Mutating an antibody Fv against a four helix bundle protein

The target is a four helix bundle protein from Candidatus Lokiarchaeota archaeon, or possibly one domain of it.

Target sequence: MSKNITTIQIYKNTLKVLKELKIIKRESYDSVIKRLIFLPKSIIKIQEILNGIMQPISHGEGEQYKKEILEDLMKVLELISFLYEIKILKEYKGDYFSLENLKDELKKSMNKAWLF

Starting Fv, numbered sequentially along each chain (H: marks heavy, L: light, and target residues have no prefix): VH: EVKLHQSGAELVNPGASVKISCKAPGYPFFRGSMEWVKQRPGHGLEWIGEINANNGETNYNEKFKDKATFTADTSSNTAYMQLSSLTSDDSAVYYCAKNDFSYWGQGTTVTVSS VL: DIELTQSPSSMYASLGERVTITCKASQDIILFFNWFQQKPGKSPKTLIYHTKKLKDGVPSRFSGSGSGQDYSLIISSLEFEDMGIYYCLQLQYIPNTFGGGTKLELK

Folding the sequences together gives this model.
Amino acid sequence: MSKNITTIQIYKNTLKVLKELKIIKRESYDSVIKRLIFLPKSIIKIQEILNGIMQPISHGEGEQYKKEILEDLMKVLELISFLYEIKILKEYKGDYFSLENLKDELKKSMNKAWLF
Amino acid sequence: EVKLHQSGAELVNPGASVKISCKAPGYPFFRGSMEWVKQRPGHGLEWIGEINANNGETNYNEKFKDKATFTADTSSNTAYMQLSSLTSDDSAVYYCAKNDFSYWGQGTTVTVSS
Amino acid sequence: DIELTQSPSSMYASLGERVTITCKASQDIILFFNWFQQKPGKSPKTLIYHTKKLKDGVPSRFSGSGSGQDYSLIISSLEFEDMGIYYCLQLQYIPNTFGGGTKLELK
Repeated sequence: MSKNITTIQIYKNTLKVLKELKIIKRESYDSVIKRLIFLPKSIIKIQEILNGIMQPISHGEGEQYKKEILEDLMKVLELISFLYEIKILKEYKGDYFSLENLKDELKKSMNKAWLF
Repeated sequence: EVKLHQSGAELVNPGASVKISCKAPGYPFFRGSMEWVKQRPGHGLEWIGEINANNGETNYNEKFKDKATFTADTSSNTAYMQLSSLTSDDSAVYYCAKNDFSYWGQGTTVTVSS
Repeated sequence: DIELTQSPSSMYASLGERVTITCKASQDIILFFNWFQQKPGKSPKTLIYHTKKLKDGVPSRFSGSGSGQDYSLIISSLEFEDMGIYYCLQLQYIPNTFGGGTKLELK
């Protein structure tokens, strides 16, 4: 068994930030860095989903695909929620714009299926 | 429900080529990439690669880089996979899948006779 | 390439039994990890996406869990229609890779 590991030099201030981003005390710094690299991939995935949603809406097909569109919007919110869980995003504190409230409202809309 | 529809079974000679089609409804066709998968008994499932119909970008599994070629026709919401220089090892069921494997085609059986 | 080692390769279970199928990745996966079921002669059916999210229309007796290299599919109470082959899939890093499958048979 071979290990494909190496070392890098970083400033102590950077190390302090990485330490603050650990989810659990024993998480490796490699794991923290991998989570940070996940952010650009997550944004690209969100862009892909939102672009896909806009195609049927722009062609007047939103009602035909409203269930699938609502499911994809929920996937976007779930991905954003995951970014908060792994401490990449800071919590937004507002009564009407909390991520949890948005997920609840979208779930209600999915059960009624009357958007668009 | 979203359904992907693949072209029918193929019986082909060694050394020939085959082109498999996969048609998606409008919404799934433009959301992300079309994925292609090979299944043989005893060999499990293998990812062949993907094509993004929005921009034509492809990613091939290195194993299949010289075997498979992907194209897409946005006017018909159809993606294609061409398999070239067929051998008996290419006899398999081939699937398309869409939206991060949320939707799968019904499969296309390719049999390479000898 | 990320290897997915799925266990067991086959198993027998009784109706109502809790079934656990595991998948070990050769490297850490972050989120993009799926489970799907395939019945003989049929196309695959995705059960779980994003590690633990149940696809719409899939019975709630199915659940997924895991992080890092270790992932599990759980069927809380086995039903007759749950027989088939179960696969794990990672789509975090290209090339996308599949587990070897777990054949689930009724005892």

Every structure and binding outcome here comes from a model, and none is measured.

Trial 1 makes L:L31K and L:F32M. L:L31 rests against F38 and F82, and L:F32 against F38, K41 and L79. In this variant, the predicted hold on the target is far weaker, so the starting design remains the current lead. No reliable pose emerges, but lysine's charge plausibly suits this greasy patch poorly.

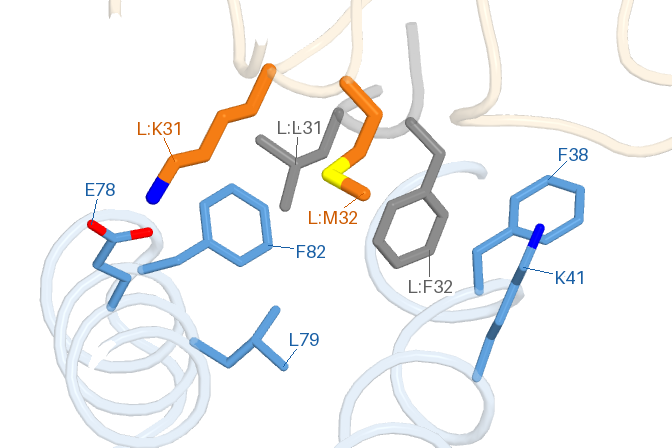
L:L31K and L:F32M near F38, L79 and F82, with old side chains gray, new ones orange and target residues blue. The close-ups each come from a single predicted structure, whose polar contacts are dashed; the text goes by what most predictions agree on, which may be fewer bonds.

Trial 2 combines H:D100Y, L:D28N and L:F32Y. H:D100 forms a salt bridge with K45, L:D28 grazes K34, and L:F32 sits by F38, K41 and L79. This binder is predicted to bind more loosely than the current lead. Its placement is uncertain, though tyrosine cannot replace the charge pair with K45, which may matter.

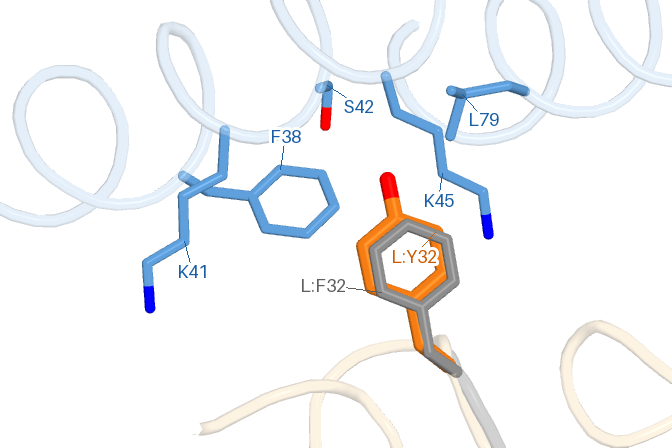
L:F32Y with F38, K41, K45 and L79.

Trial 3 pairs H:A53P with L:Y93W. H:A53 has no lasting target contact, and L:Y93 only brushes K41. Once these are introduced, the Fv becomes a tighter binder in the model, and both carry forward. L:W93 lies against K34, where its broad ring may cover the lysine's hydrocarbon stem. H:P53 stays off the target but could act through loop shape.

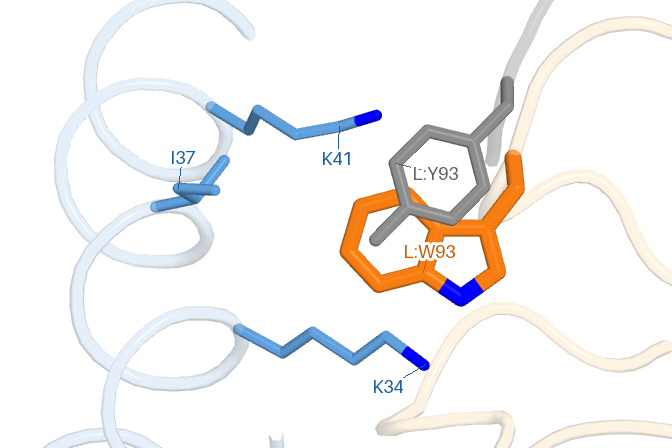
L:Y93W with K34, I37 and K41.

Trial 4 makes L:I30Y and L:Q92N. L:I30 nestles against F38 and F82, while L:Q92 touches F38. The variant probably binds worse, by prediction, and is dropped. Both new residues still meet F38, and L:Y30 also touches R35 and F82, but the pose shifts and H:Y27 loses G52, P56 and Y65. The bulkier tyrosine may disturb the fit across the interface.

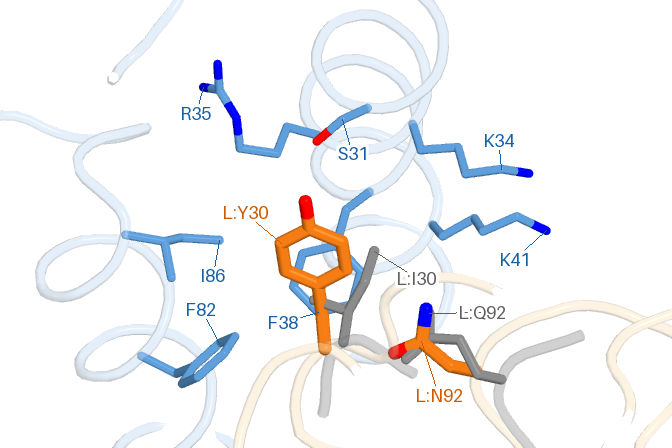
L:I30Y and L:Q92N with K34, R35, F38 and F82.

Trial 5 brings H:S102D, L:Y49R and L:K53S. H:S102 hydrogen-bonds to K75, the framework residue L:Y49 leans on K75, and L:K53 touches E78. In this variant the computed hold is stronger, and it becomes the current lead. H:D102 forms a salt bridge with K75, L:R49 bridges to E71 and E78, and L:S53 hydrogen-bonds to E78. Matching this helix's mixed charges likely outweighs placing H:D102 near the acidic E71 and D72.

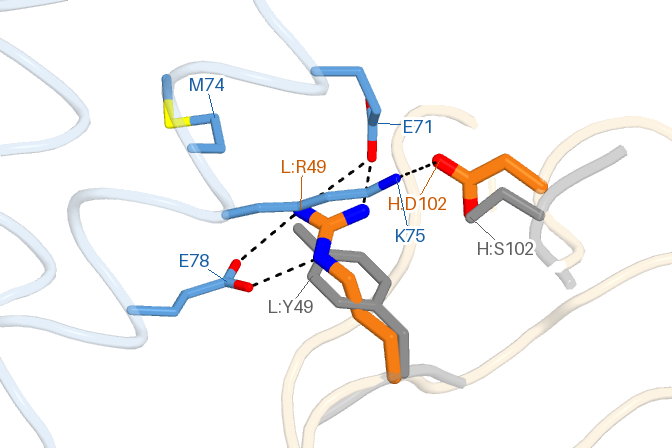
L:Y49R and H:S102D with E71, K75 and E78.

Trial 6 tries H:D100Q and L:R49N. H:D100 now pairs with K45 and K75, and L:R49 with E71 and E78. The resulting Fv is predicted to bind more loosely, so neither is kept. H:Q100 still touches K45, while L:N49 scarcely reaches K75. Losing the salt bridges at both positions is the likely cost, even though L:K55 picks up one to E71.

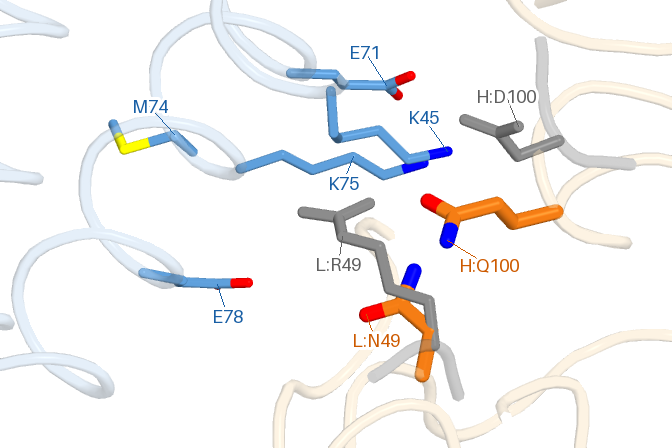
L:R49N and H:D100Q with K45, E71, K75 and E78.

Trial 7 makes H:S33D, H:N99A, H:D100L and L:K55D. H:S33 skims E48, H:N99 has a backbone hydrogen bond with K75, H:D100 pairs with K45 and K75, and L:K55 skims E71. With these in place, the Fv becomes a far weaker predicted binder and is discarded. No dependable pose is found. Putting acids near glutamates while removing the acid that faces lysines could explain it.

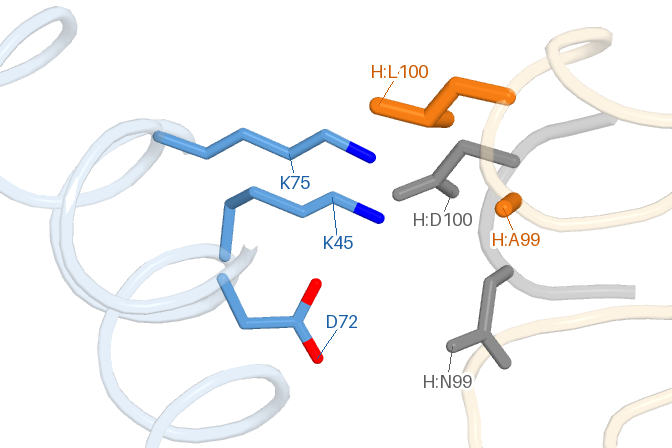
H:D100L and H:N99A with K45, D72 and K75.

Trial 8 introduces L:I30V and L:F32L. L:I30 contacts F38 and F82, and L:F32 contacts F38 and L79. The variant is expected to bind about equally, and the current lead stands. L:V30 keeps its partners and adds K34 and R35, while L:L32 keeps F38 but gives up L79. Smaller hydrophobic side chains seem adequate here.

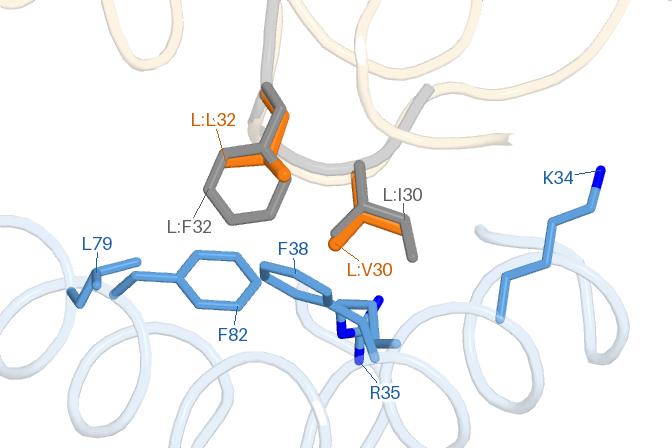
L:I30V and L:F32L with K34, R35, F38, L79 and F82.

Trial 9 makes H:F30N and L:N96Y, at positions with no persistent target contact in the current lead. The modelled hold is essentially unchanged, and the variant is not adopted. H:N30 gains a hydrogen bond to Q55, and L:Y96 stays clear of the target. An exposed hydrogen bond may add little because water serves nearly as well.

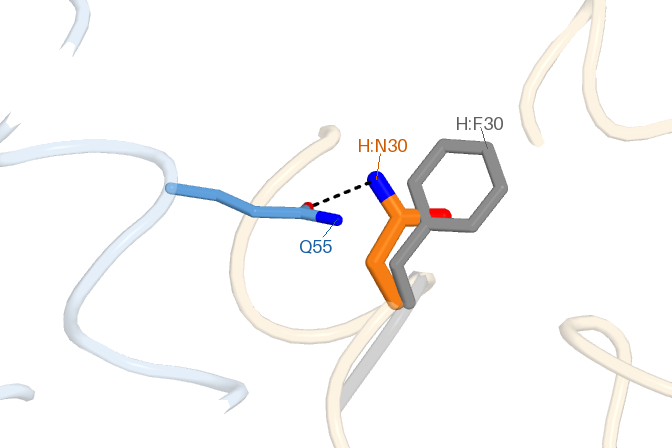
H:F30N with Q55.

Trial 10 combines H:F30N, L:I30V and L:F32L with L:D56M. The first three start from the contacts just described, and L:D56 makes a backbone hydrogen bond to E71 while holding its negative charge close to it. This binder is predicted to bind more tightly and becomes the current lead. The repeated mutations make the same contacts as before. L:M56 keeps the hydrogen bond, sheds the repulsion and settles against M110, N111 and W114. It is the likeliest contributor, since the others made little difference earlier, but it is never tested alone.

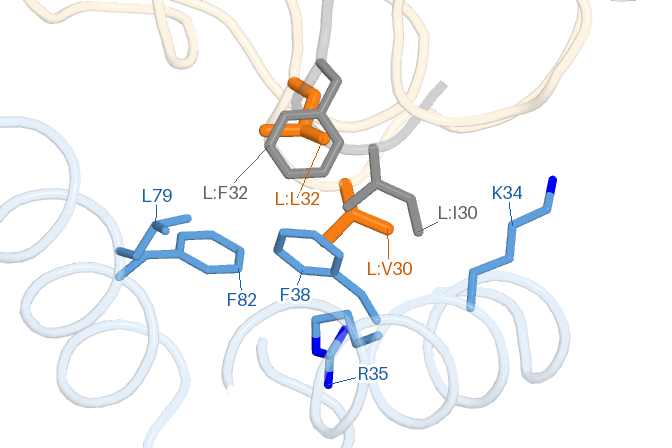
L:I30V and L:F32L with K34, R35, F38, L79 and F82.

Trial 11 makes H:Y27F, L:D28T, L:R49L and L:K55V. H:Y27 lies among G52, I53, P56, Y65, E68 and I69 and hydrogen-bonds to D72. L:D28 hydrogen-bonds to S31, L:R49 bridges E71 and E78, and L:K55 grazes E71. Once these are introduced, the Fv becomes a weaker binder in the model and is set aside. H:F27 keeps most neighbors but has no hydroxyl for D72, L:T28 merely touches S31, and L:L49 and L:V55 make little or no contact. The lost polar bonds probably add up.

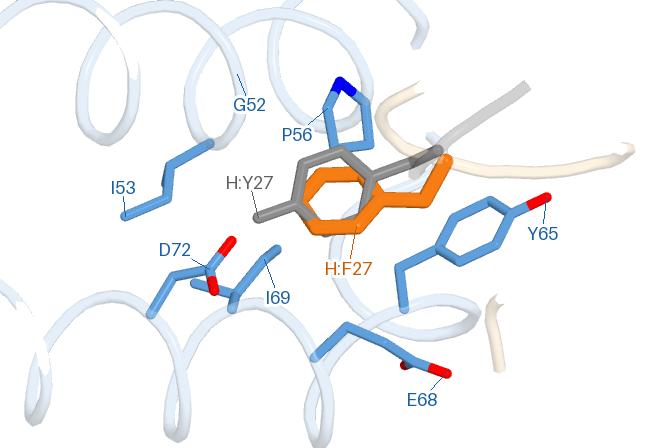
H:Y27F with I53, P56, Y65, I69 and D72.

Trial 12 tries L:L91S and L:I94L, where neither original residue stays in touch with the target. The variant probably binds about equally, according to the prediction, and the current lead is retained. The replacements make no lasting contact either, which presumably explains the indifference.

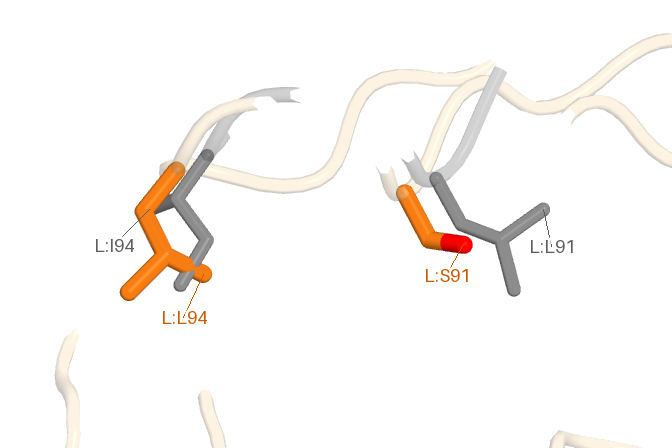
L:L91S and L:I94L, with no target residue close enough to draw.

Trial 13 makes H:Y27L, L:L31F and L:L32F. H:Y27 occupies its site between P56, Y65 and D72, L:L31 touches F38 and F82, and L:L32 touches F38. In this variant the predicted hold is weaker, and it goes no further. L:F31 adds E78 and L79, and L:F32 regains L79, but H:L27 retains only E68. The extra light-chain contact apparently cannot make up for the missing tyrosine.

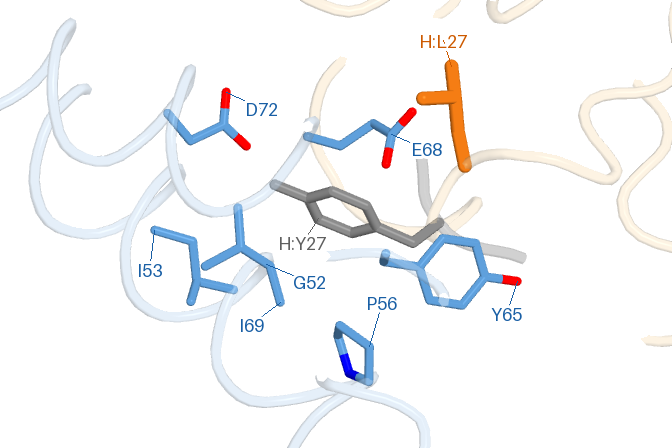
H:Y27L with P56, Y65, E68 and D72.

Trial 14 brings H:R31S, L:D28R, L:L31Y and L:M56N. H:R31 bridges E48 and D72 and rests on I49, L:D28 bonds to S31, L:L31 meets F38 and F82, and L:M56 meets M110, N111 and W114. This Fv is computed to bind far more loosely and is rejected. The model cannot place it with confidence. Removing salt bridges while making hydrophobic contacts more polar may be too much at once.

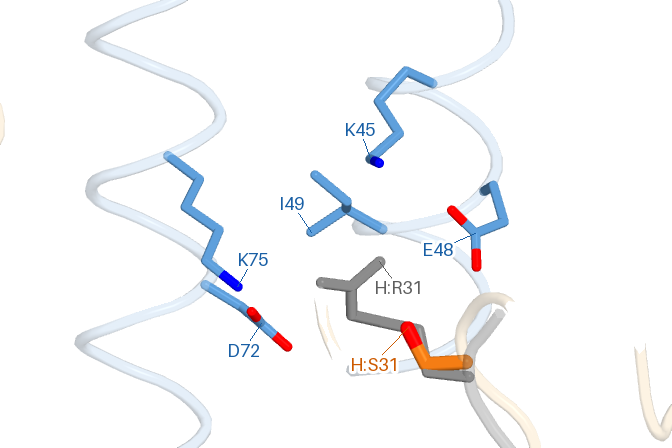
H:R31S, laid onto the earlier design's pose, with E48, I49 and D72.

Trial 15 pairs H:Y27I with L:M56V. H:Y27 spans its site from G52 to D72, and L:M56 reaches M110, N111 and W114. With both introduced, the Fv becomes a weaker predicted binder, leaving the current lead in place. H:I27 only brushes Y65, and L:V56 touches E71 and M110 but misses N111 and W114. These branched side chains seem too short for their sites.

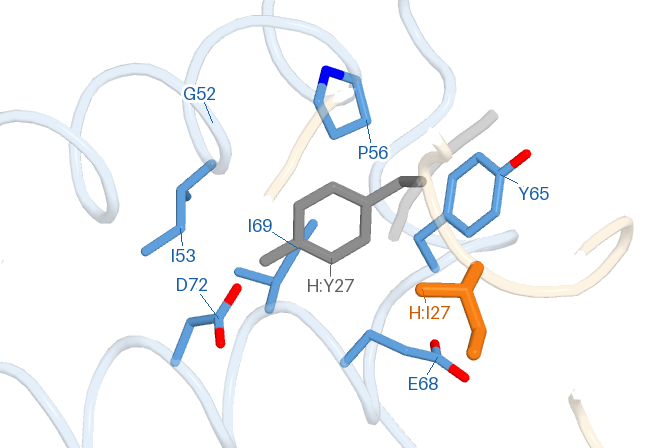
H:Y27I with P56, Y65, E68 and D72.

Trial 16 makes H:N30D, L:L32R and L:R49Y. H:N30 hydrogen-bonds to Q55, L:L32 rests on F38, and L:R49 pairs with E71 and E78. The variant is expected to bind worse and is not kept. H:D30 touches Q55 without the hydrogen bond, and L:R32 leaves F38 and puts its charge near K45. L:Y49 hydrogen-bonds to E78 but cannot form salt bridges. Poorer charge matching is a reasonable explanation.

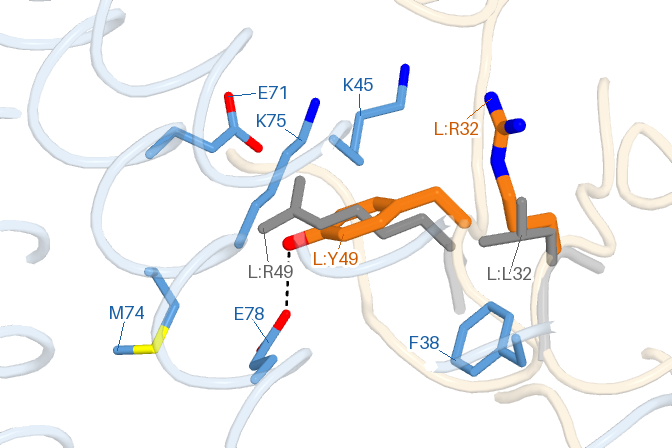
L:R49Y and L:L32R with F38, K45, E71, K75 and E78.

Trial 17 combines H:Y27H, L:H50A, L:M56I and L:Q92I. H:Y27 sits by Y65 and bonds to D72, while L:H50 touches K75 and L79 and hydrogen-bonds to E78. L:M56 lies against M110, N111 and W114, and L:Q92 against F38. The modelled hold is far weaker, and the variant is dropped. With no trustworthy pose, the cause is unclear, though histidine lacks tyrosine's reach and alanine cannot bond to E78 through its side chain.

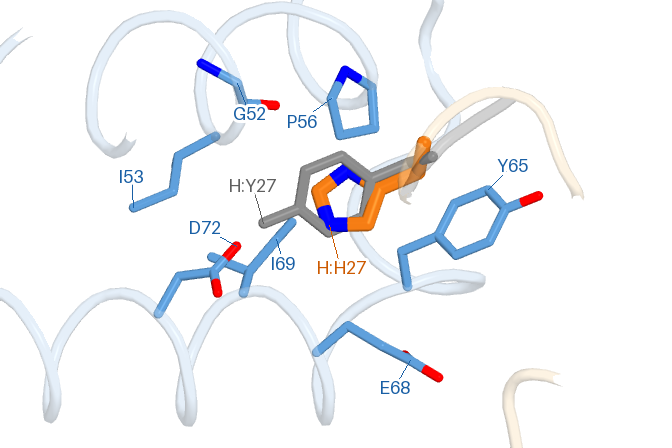
H:Y27H with P56, Y65, I69 and D72.

Trial 18 makes H:Y27D, L:R49V and L:H50D. H:Y27 contacts E68 and D72 among others, L:R49 bridges E71 and E78, and L:H50 bonds to E78. This binder is predicted to bind far more loosely, so the current lead stays. No pose is well supported, but the mutations would bring acids toward an already acidic stretch and remove the arginine that complements it.

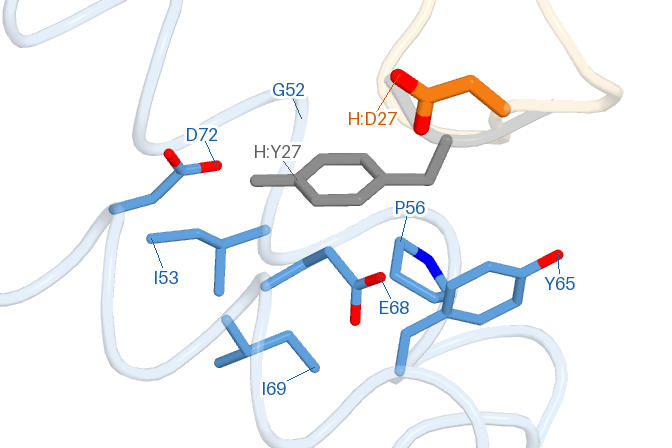
H:Y27D with Y65, E68, I69 and D72.

The best design is therefore the one from trial 10, carrying H:F30N, H:A53P, H:S102D, L:I30V, L:F32L, L:Y49R, L:K53S, L:D56M and L:Y93W. It is predicted to bind far better than the start, with moderate confidence in the modelled interface.

Final sequence: VH: EVKLHQSGAELVNPGASVKISCKAPGYPFNRGSMEWVKQRPGHGLEWIGEINPNNGETNYNEKFKDKATFTADTSSNTAYMQLSSLTSDDSAVYYCAKNDFDYWGQGTTVTVSS VL: DIELTQSPSSMYASLGERVTITCKASQDIVLLFNWFQQKPGKSPKTLIRHTKSLKMGVPSRFSGSGSGQDYSLIISSLEFEDMGIYYCLQLQWIPNTFGGGTKLELK

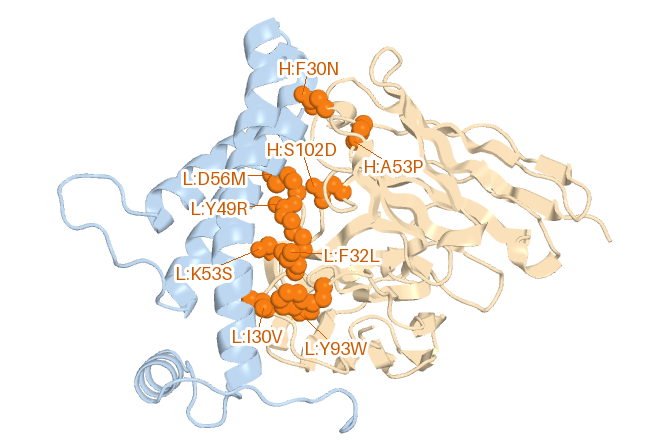
The whole final complex, with the target pale blue, the binder pale orange and side chains that differ from the start as orange spheres.

For this target, the predictions favor tyrosine at H:27, with its ring among I53, P56, Y65 and I69 and its hydroxyl available to D72. Every variant replacing it fares worse, although each also carries other mutations. The F38 and F82 patch favors hydrophobic side chains at L:30, L:31 and L:32, where valine, leucine and leucine suffice. Tryptophan at L:93 covers K34 and I37, and a long, uncharged methionine at L:56 reaches M110 and W114.

The charged surface favors complementary partners: arginine at H:31 for E48 and D72, arginine at L:49 for E71 and E78, and aspartates at H:100 and H:102 for K45 and K75. L:H50 and L:S53 add hydrogen bonds to E78, while L:91, L:94 and L:96 appear tolerant of the changes tried. The predictions argue against positive charge at L:31 or L:32, a bulky ring at L:30, acids at H:27, L:50 or L:55, and shortening the side chains that reach D72, E78 and W114.